Designing a minibinder for an adhesin of Photorhabdus heterorhabditis

The surface covered on this Photorhabdus heterorhabditis adhesin consists of an exposed β-strand edge and the loops and short strands beside it. A 72-residue minibinder lays its first strand along that edge and rests a helix alongside. All structures and changes in binding described here are computed, not measured.

Target sequence, possibly a single domain: MQQQGKDTLSLTTRRLDNQRGTLAGNGNLNLKATTVDNRHGHIVAADKGSLTLAAKDTLDNQSGRLEAGNALQLRASQLNNSQGSIVAAGDSATLTVGKAIQNAHGHLEAKTRGIK

Starting binder: MRKIEITLAGTDILLLMVEEDDEPVARIYVNGEYVGRLRGDELVFYRMPSEELAATIENLARSFYEAYEASR

Modelled complex:
């Protein structure tokens, strides 16, 4: 699924299934679900967009990619980033996880913005 | 500075990448206290967290360090 717009794209659902898909916003993305399955998927808030992704239960980013052009905020009870990538184009990322994190061979990155 | 802020089961973890003598160091804070650091492949805890938390912190810190090294 791909949507483009000027504003925040918000989605609330029980299950967000982005396996092998691409969910991209040209701005802020605010995604809420009970479970998020982003295995082999790509969720990106492009340009200077912020990504807020909240899963009441599981956020499965195995072999997936979560990317924000500004702030990246992830909330979950369980986060699996094994072989996955979480990239904040600002200098920070915030992860709030209630029970457990799996990160075998995972990639966690905070970048410095390019303007000096 | 680059940083990853994690709250895991009510415990606040901050991983902060700094340069010390031209070498990257990931500083590790638990609930605001500086408890250890990772330099290269050498992890040192000045205040040892629980065994389970320490293992999780090591995994996250090495992931963060490797990403920083690859992007330099």
């Amino acid at each position: 699924m791909q949507q483009q717009g000027k504003d925040t794209l918000s989605l609330t659902t029980r299950r967000l299934d982005n396996q092998r898909g691409t969910l991209a916003g040209n701005g802020n993305l605010n995604l809420k679900a009970t479970t998020v399955d982003n295995r082999h998927g790509h969720i990106v808030a492009a340009d200077k967009g912020s990504l807020t992704l909240a899963a009441k239960d599981t956020l499965d980013n195995q072999s997936g990619r979560l990317e924000a052009g500004n702030a990246l905020q992830l909330r979950a009870s369980q986060l699996n980033n094994s072989q996955g990538s979480i990239v904040a184009a600002g200098d920070s990322a915030t992860l709030t996880v209630g029970k457990a994190i799996q990160n075998a061979h995972g990639h966690l990155e905070a970048k410095t913005r390019g303007i000096k | 500075m680059r940083k990853i802020e994690i709250t895991l089961a009510g415990t606040d973890i901050l991983l902060l990448m700094v340069e010390e003598d031209d070498e990257p160091v990931a500083r590790i804070y638990v609930n605001g206290e500086y408890v250890g650091r990772l330099r290269g492949d050498e992890l040192v805890f000045y205040r040892m967290p629980s065994e389970e938390l320490a293992a999780t912190i090591e995994n996250l810190a090495r992931s963060f360090y490797e990403a920083y090294e690859a992007s330099r």

Each mutant is built on, and compared with, the best design so far, called the template. Substitutions are always in the binder.

1. The mutant p.Lys3Ile/p.Asn59Met/p.Leu60Val is predicted to be a large loss for binding. In the template, binder Lys3 pairs its backbone with target Asp91 and Ala93, Asn59 hydrogen-bonds to target Asn103, and Leu60 lies against target Ile101, Asn103 and Leu108. The mutant has no reliable placement. Methionine gives up a polar side chain and valine has less reach than leucine, and either might contribute.

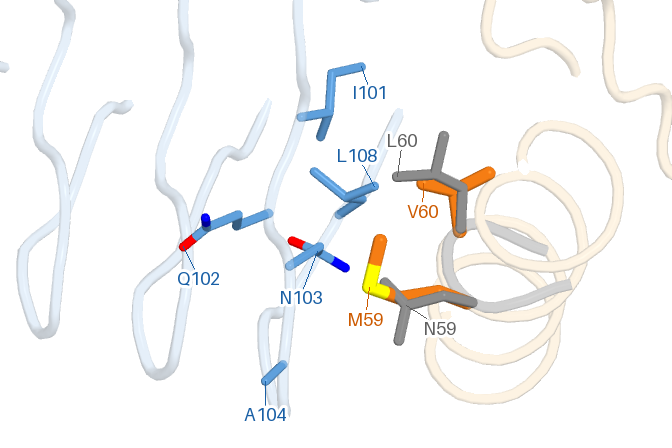
The substitutions p.Asn59Met/p.Leu60Val near target Ile101, Asn103 and Leu108, with old side chains gray, new ones orange and target residues blue. Throughout, dashed lines are the polar contacts of just the one model drawn; the text counts only contacts that most of the models share.

2. The binder receives p.Glu5His/p.Ile6Leu/p.Leu60Gln, and predicted binding declines steeply. Binder Glu5 had paired through its backbone with target Ala93 and Leu95, while Ile6 rested on Leu95. No dependable complex emerges. Glutamine at position 60 plausibly suits the nonpolar Ile101 and Leu108 poorly, though the strand substitutions may share responsibility.

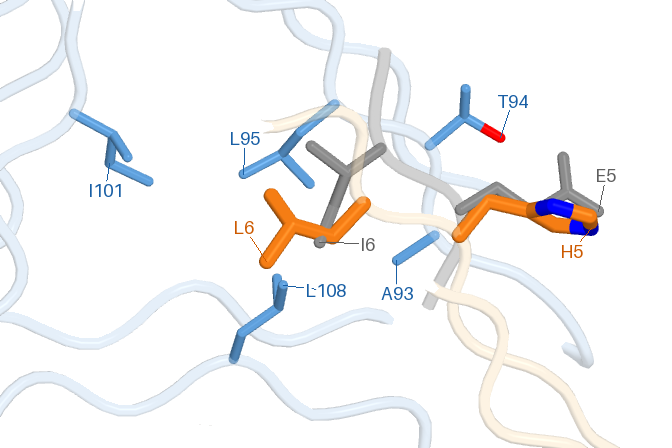
The substitutions p.Glu5His/p.Ile6Leu beside target Ala93, Thr94 and Leu95.

3. The computed outcome for p.Phe45Trp/p.Arg47Ile/p.Ser50Glu/p.Asn59Ser is a gain. Only position 59, on the helix, keeps steady contact with the target. Like asparagine, serine hydrogen-bonds to target Asn103, but the bonding now involves the backbones of both residues too. A smaller polar side chain may permit a closer fit, although its effect cannot be separated from the others. All four substitutions enter the template.

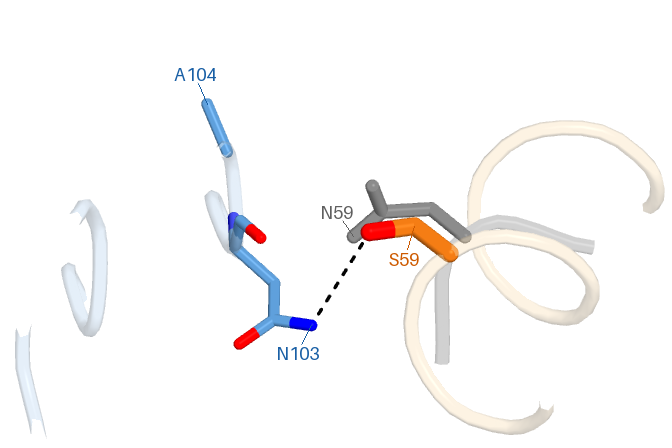
The substitution p.Asn59Ser next to target Asn103 and Ala104.

4. According to the model, p.Glu51Pro probably leaves affinity about where it was. Neither residue makes lasting contact with the target. Position 51 is at the beginning of the helix, where proline is often tolerated. The template retains glutamate.

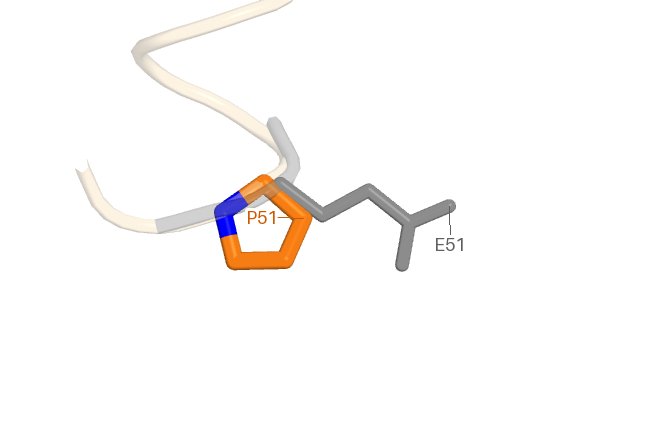
The substitution p.Glu51Pro, with no target residue close enough to draw.

5. The combination p.Met17Ala/p.Ala26Leu/p.Met48Gln reads as a predicted gain for binding. These positions, in the binder's second and third strands and a loop, have no consistent target contact before or after. Elsewhere, binder Phe64 comes to rest on target Ala110. Repacking within the binder may adjust the helix, but that is an inference. All three are carried forward.

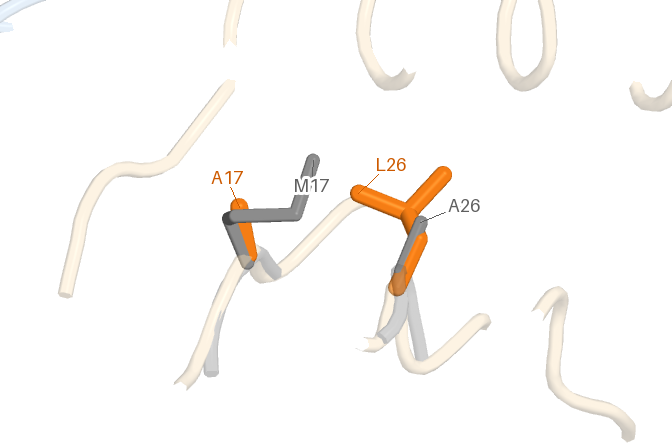
The substitutions p.Met17Ala/p.Ala26Leu, with no target residue within drawing range.

6. The next change is p.Ala17Met/p.Ala55Arg/p.Ser63Ala, and the modelled result is a sharp decline. Positions 17 and 55 lie away from the interface. On the helix, Ser63 had hydrogen-bonded to target Asn103 and the backbone of Gly106 while resting on Leu108. Alanine only grazes these residues, and binder Ser59 also loses bonds to Asn103. The missing hydroxyl is a likely cause, though restoring Met17 also undoes part of the previous mutant.

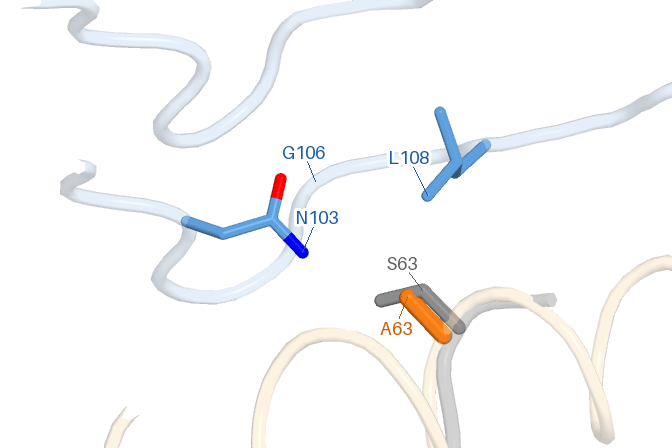
The substitution p.Ser63Ala among target Asn103, Gly106 and Leu108.

7. Relative to the template, p.Leu8Trp/p.Leu60Phe/p.Ser63Gln gives a large predicted loss. Binder Leu8, at the end of the first strand, normally nestles against target Val97, Ala100 and Ile101, and Leu60 shares Ile101 with it. Every replacement is bulkier, and the model cannot place the mutant with confidence. Crowding is a reasonable explanation.

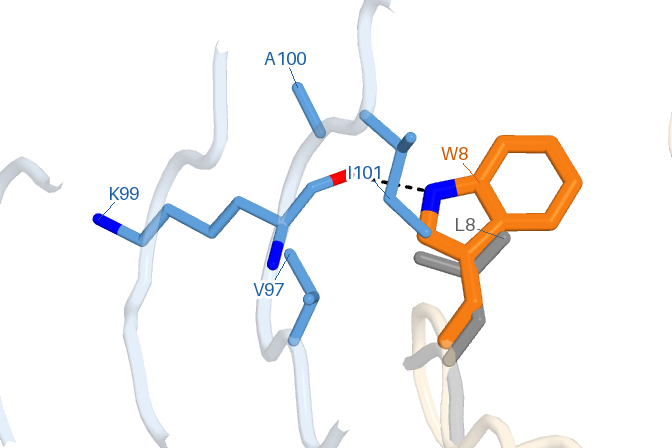
The substitution p.Leu8Trp near target Val97, Lys99, Ala100 and Ile101.

8. In the model, p.Phe64Glu probably lowers affinity greatly. Binder Phe64 had rested on target Ala110, and with glutamate no settled binding arrangement is found. Because the substitution stands alone, the loss belongs to this position. Trading an aromatic ring for a charge may disrupt nonpolar packing at the interface, within the binder, or both.

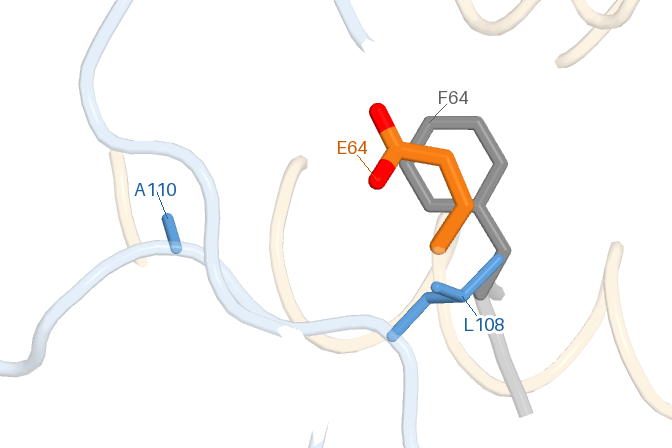
The substitution p.Phe64Glu beside target Leu108 and Ala110.

9. The mutant p.Thr7Asn/p.Leu8Ala/p.Ala9Thr/p.Ala67Gly amounts to a heavy loss in predicted binding. Binder Thr7 had paired with the backbones of target Leu95 and Val97, Ala9 with Val97, and Ala67 had touched Glu109. The mutant's position is unresolved. Asparagine favors strands less than threonine, alanine removes most of Leu8's nonpolar surface, and glycine loosens helices, so several causes are possible.

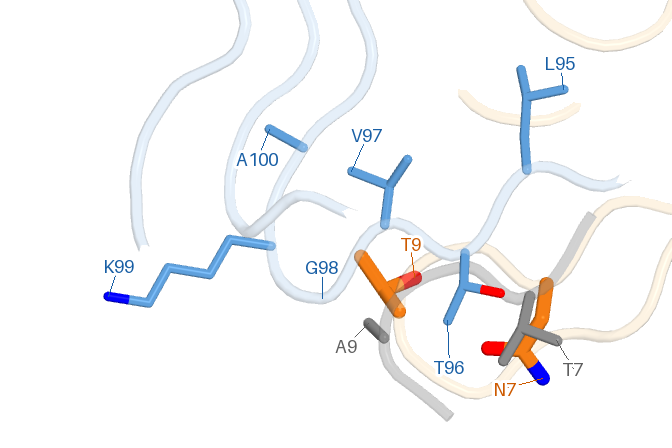
The substitutions p.Thr7Asn/p.Ala9Thr along target Leu95 to Ala100.

10. A single change, p.Arg2Ala, is made, and computed binding improves. At the start of the binder's first strand, arginine had lain against target Ala110 and Lys111, whereas alanine merely brushes these and Thr112. Less contact is therefore favored here. Removing a long, positive side chain from beside Lys111 may relieve repulsion or crowding. Ala2 joins the template.

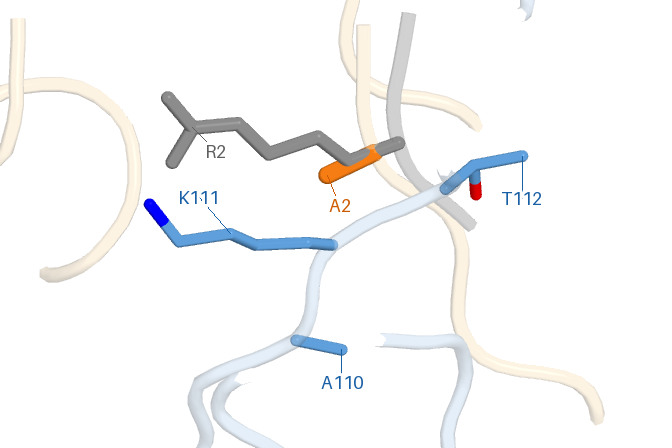
The substitution p.Arg2Ala near target Ala110, Lys111 and Thr112.

11. For p.Ala2Arg/p.Ser59Asp/p.Ser63Ala, the predicted outcome is a large loss. The restored arginine makes only glancing contact, as alanine did. Binder Asp59 and Ala63 remain near target Asn103 but lose the serines' hydrogen bonds, including that to Gly106. This supports a role for the two hydroxyls, although Arg2 is already disfavored on its own.

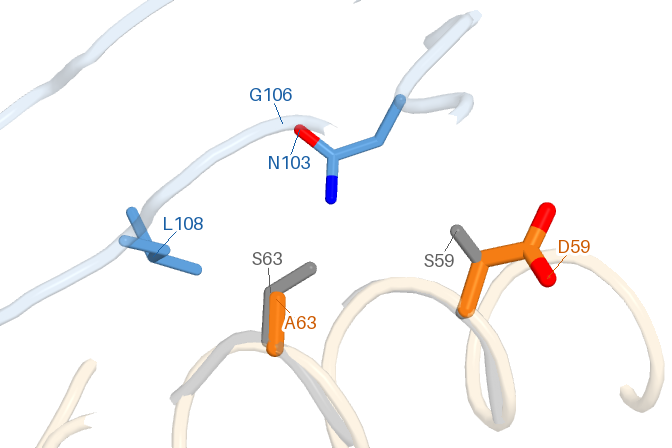
The substitutions p.Ser59Asp/p.Ser63Ala facing target Asn103, Gly106 and Leu108.

12. The model suggests that p.Ala2Arg/p.Lys3Arg/p.Leu8His/p.Phe64Tyr greatly reduces affinity. In the current template, binder Lys3 touches target Ser92 and Phe64 rests on Leu108. No trustworthy complex is obtained for the mutant. Besides returning Arg2, it adds polar groups at positions 8 and 64, both of which face nonpolar target residues and may accommodate them badly.

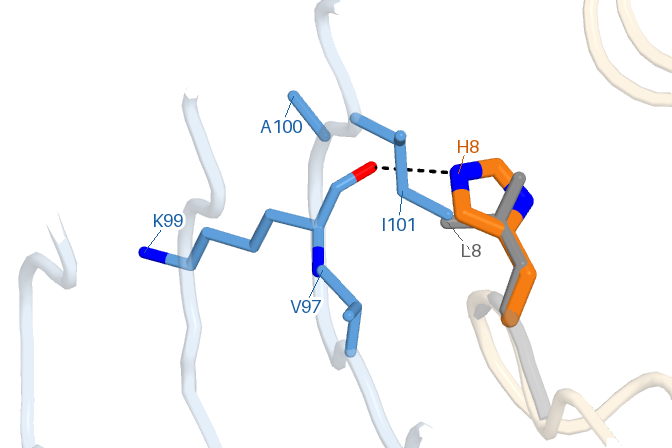
The substitution p.Leu8His near target Val97, Lys99, Ala100 and Ile101.

13. The set p.Ala2Gly/p.Ala9Phe/p.Ser59Lys/p.Leu60Ala is expected to be a major loss for binding. Its placement is uncertain, so only the old contacts offer clues. Lysine is much longer than the serine that fitted against target Asn103, and alanine probably cannot span Ile101 and Leu108 as Leu60 did. Added flexibility at position 2 and bulk in the loop at position 9 may also matter.

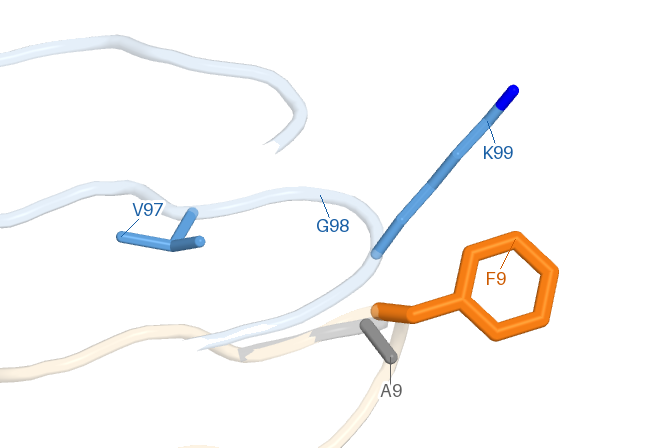
The substitution p.Ala9Phe beside target Val97, Gly98 and Lys99.

14. The binder is altered by p.Leu8Lys alone, and predicted binding shows a clear decline. Lysine still touches target Ile101 but loses leucine's contacts with Val97 and Ala100. A new contact between binder Ser71 and target Thr112 does not compensate. The patch appears to prefer a branched, uncharged side chain, consistent with the other mutants at position 8.

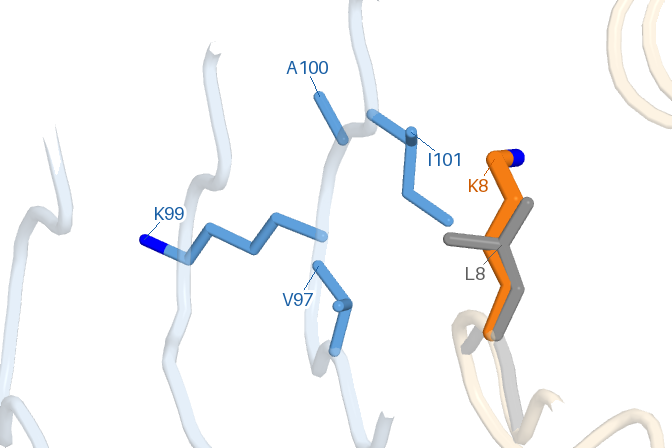
The substitution p.Leu8Lys near target Val97, Lys99, Ala100 and Ile101.

15. Against the template, p.Glu5Pro/p.Leu60Arg/p.Phe64Met/p.Ala67Ser comes out as a large computed loss. No convincing bound arrangement results. Proline lacks the backbone NH that Glu5 can offer in pairing with the target strand at Ala93 and Leu95, and arginine brings charge to Leu60's nonpolar seat. Either could be disruptive, and the contributions of positions 64 and 67 remain unknown.

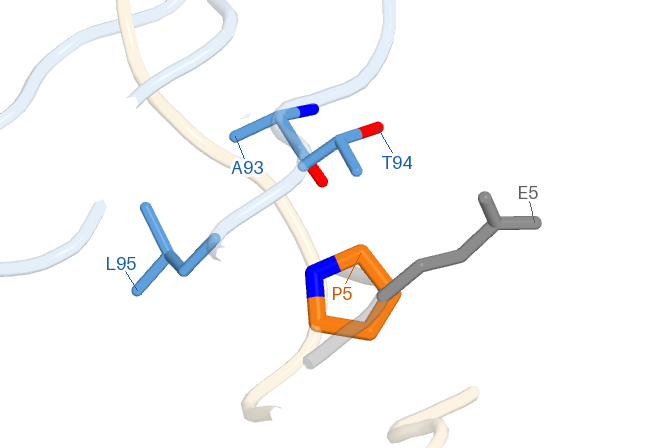
The substitution p.Glu5Pro near target Ala93, Thr94 and Leu95, with the mutant overlaid on the template's pose.

16. By the model's estimate, p.Ala2Val/p.Glu5Ile/p.Ala9Ile probably weakens binding severely. Yet the strand pairing persists and extends to binder Lys3. Val2 packs against target Asp91 and Ala110 to Thr112, Ile5 adds contact with Thr94, and Ile9 with Lys99. Meanwhile, binder Ser63 loses its packing against target Leu108. The bulkier strand may displace the helix, but the contacts do not explain so large a loss.

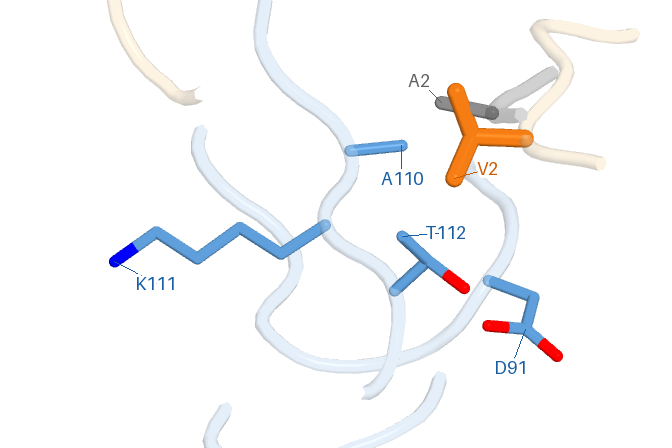
The substitution p.Ala2Val among target Asp91, Ala110, Lys111 and Thr112.

17. The mutant p.Ala2Phe/p.Ser59Lys/p.Leu60Lys/p.Ser63Asn proves a large loss in predicted binding. It cannot be reliably positioned on the target. Both serines facing target Asn103 give way to larger residues, Leu60 becomes charged, and a ring replaces the small Ala2. Disruption of the helix face is plausible, but no individual cause is isolated.

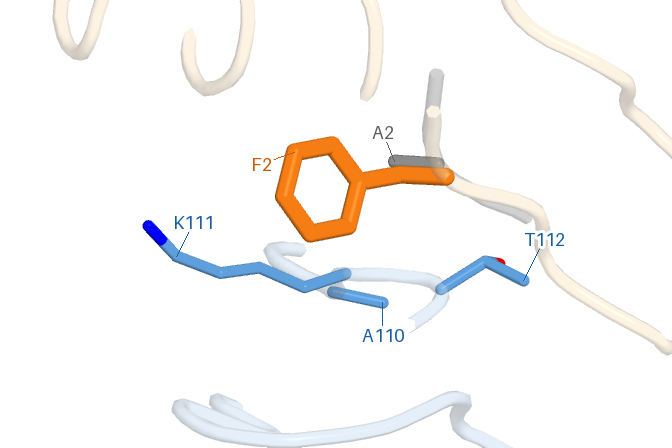
The substitution p.Ala2Phe near target Ala110, Lys111 and Thr112, with the mutant superimposed on the template's pose.

The best design overall is mutant 10, which carries p.Arg2Ala/p.Met17Ala/p.Ala26Leu/p.Phe45Trp/p.Arg47Ile/p.Met48Gln/p.Ser50Glu/p.Asn59Ser. It is predicted to bind far better than the starting design, and its interface is modelled with confidence.

Final binder: MAKIEITLAGTDILLLAVEEDDEPVLRIYVNGEYVGRLRGDELVWYIQPEEELAATIESLARSFYEAYEASR

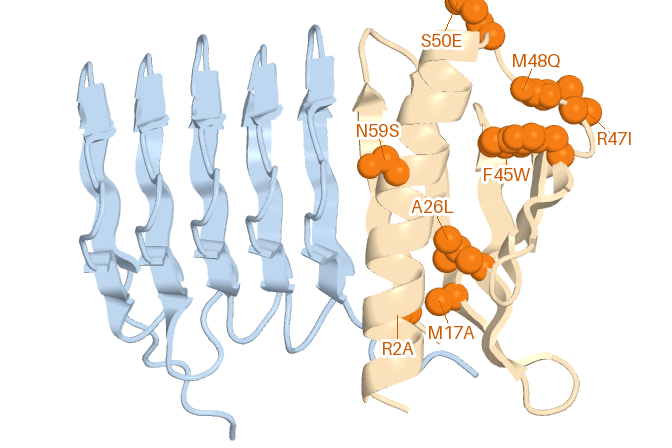
The final complex, with the target pale blue, the binder pale orange and side chains that differ from the start as orange spheres.

The predictions favor a binder that extends the target's sheet, with the backbones of binder residues 5, 7 and 9 bonded to target Ala93, Leu95 and Val97. Nonpolar side chains fill in beside this pairing: Ile4 and Ile6 along the strand, Leu8 against target Val97, Ala100 and Ile101, and Leu60 and Phe64 over target Leu108. Small hydroxyl side chains at positions 59 and 63 suit target Asn103 and the Gly106 backbone, and alanine is preferred to arginine at position 2.

The clearest things to avoid, each tested alone, are arginine at position 2, lysine at 8 and glutamate at 64. Evidence from combined substitutions also argues against replacing Leu60 or Ser63, putting charge at 59 or proline in the pairing strand, and adding bulk along that strand merely to gain contact.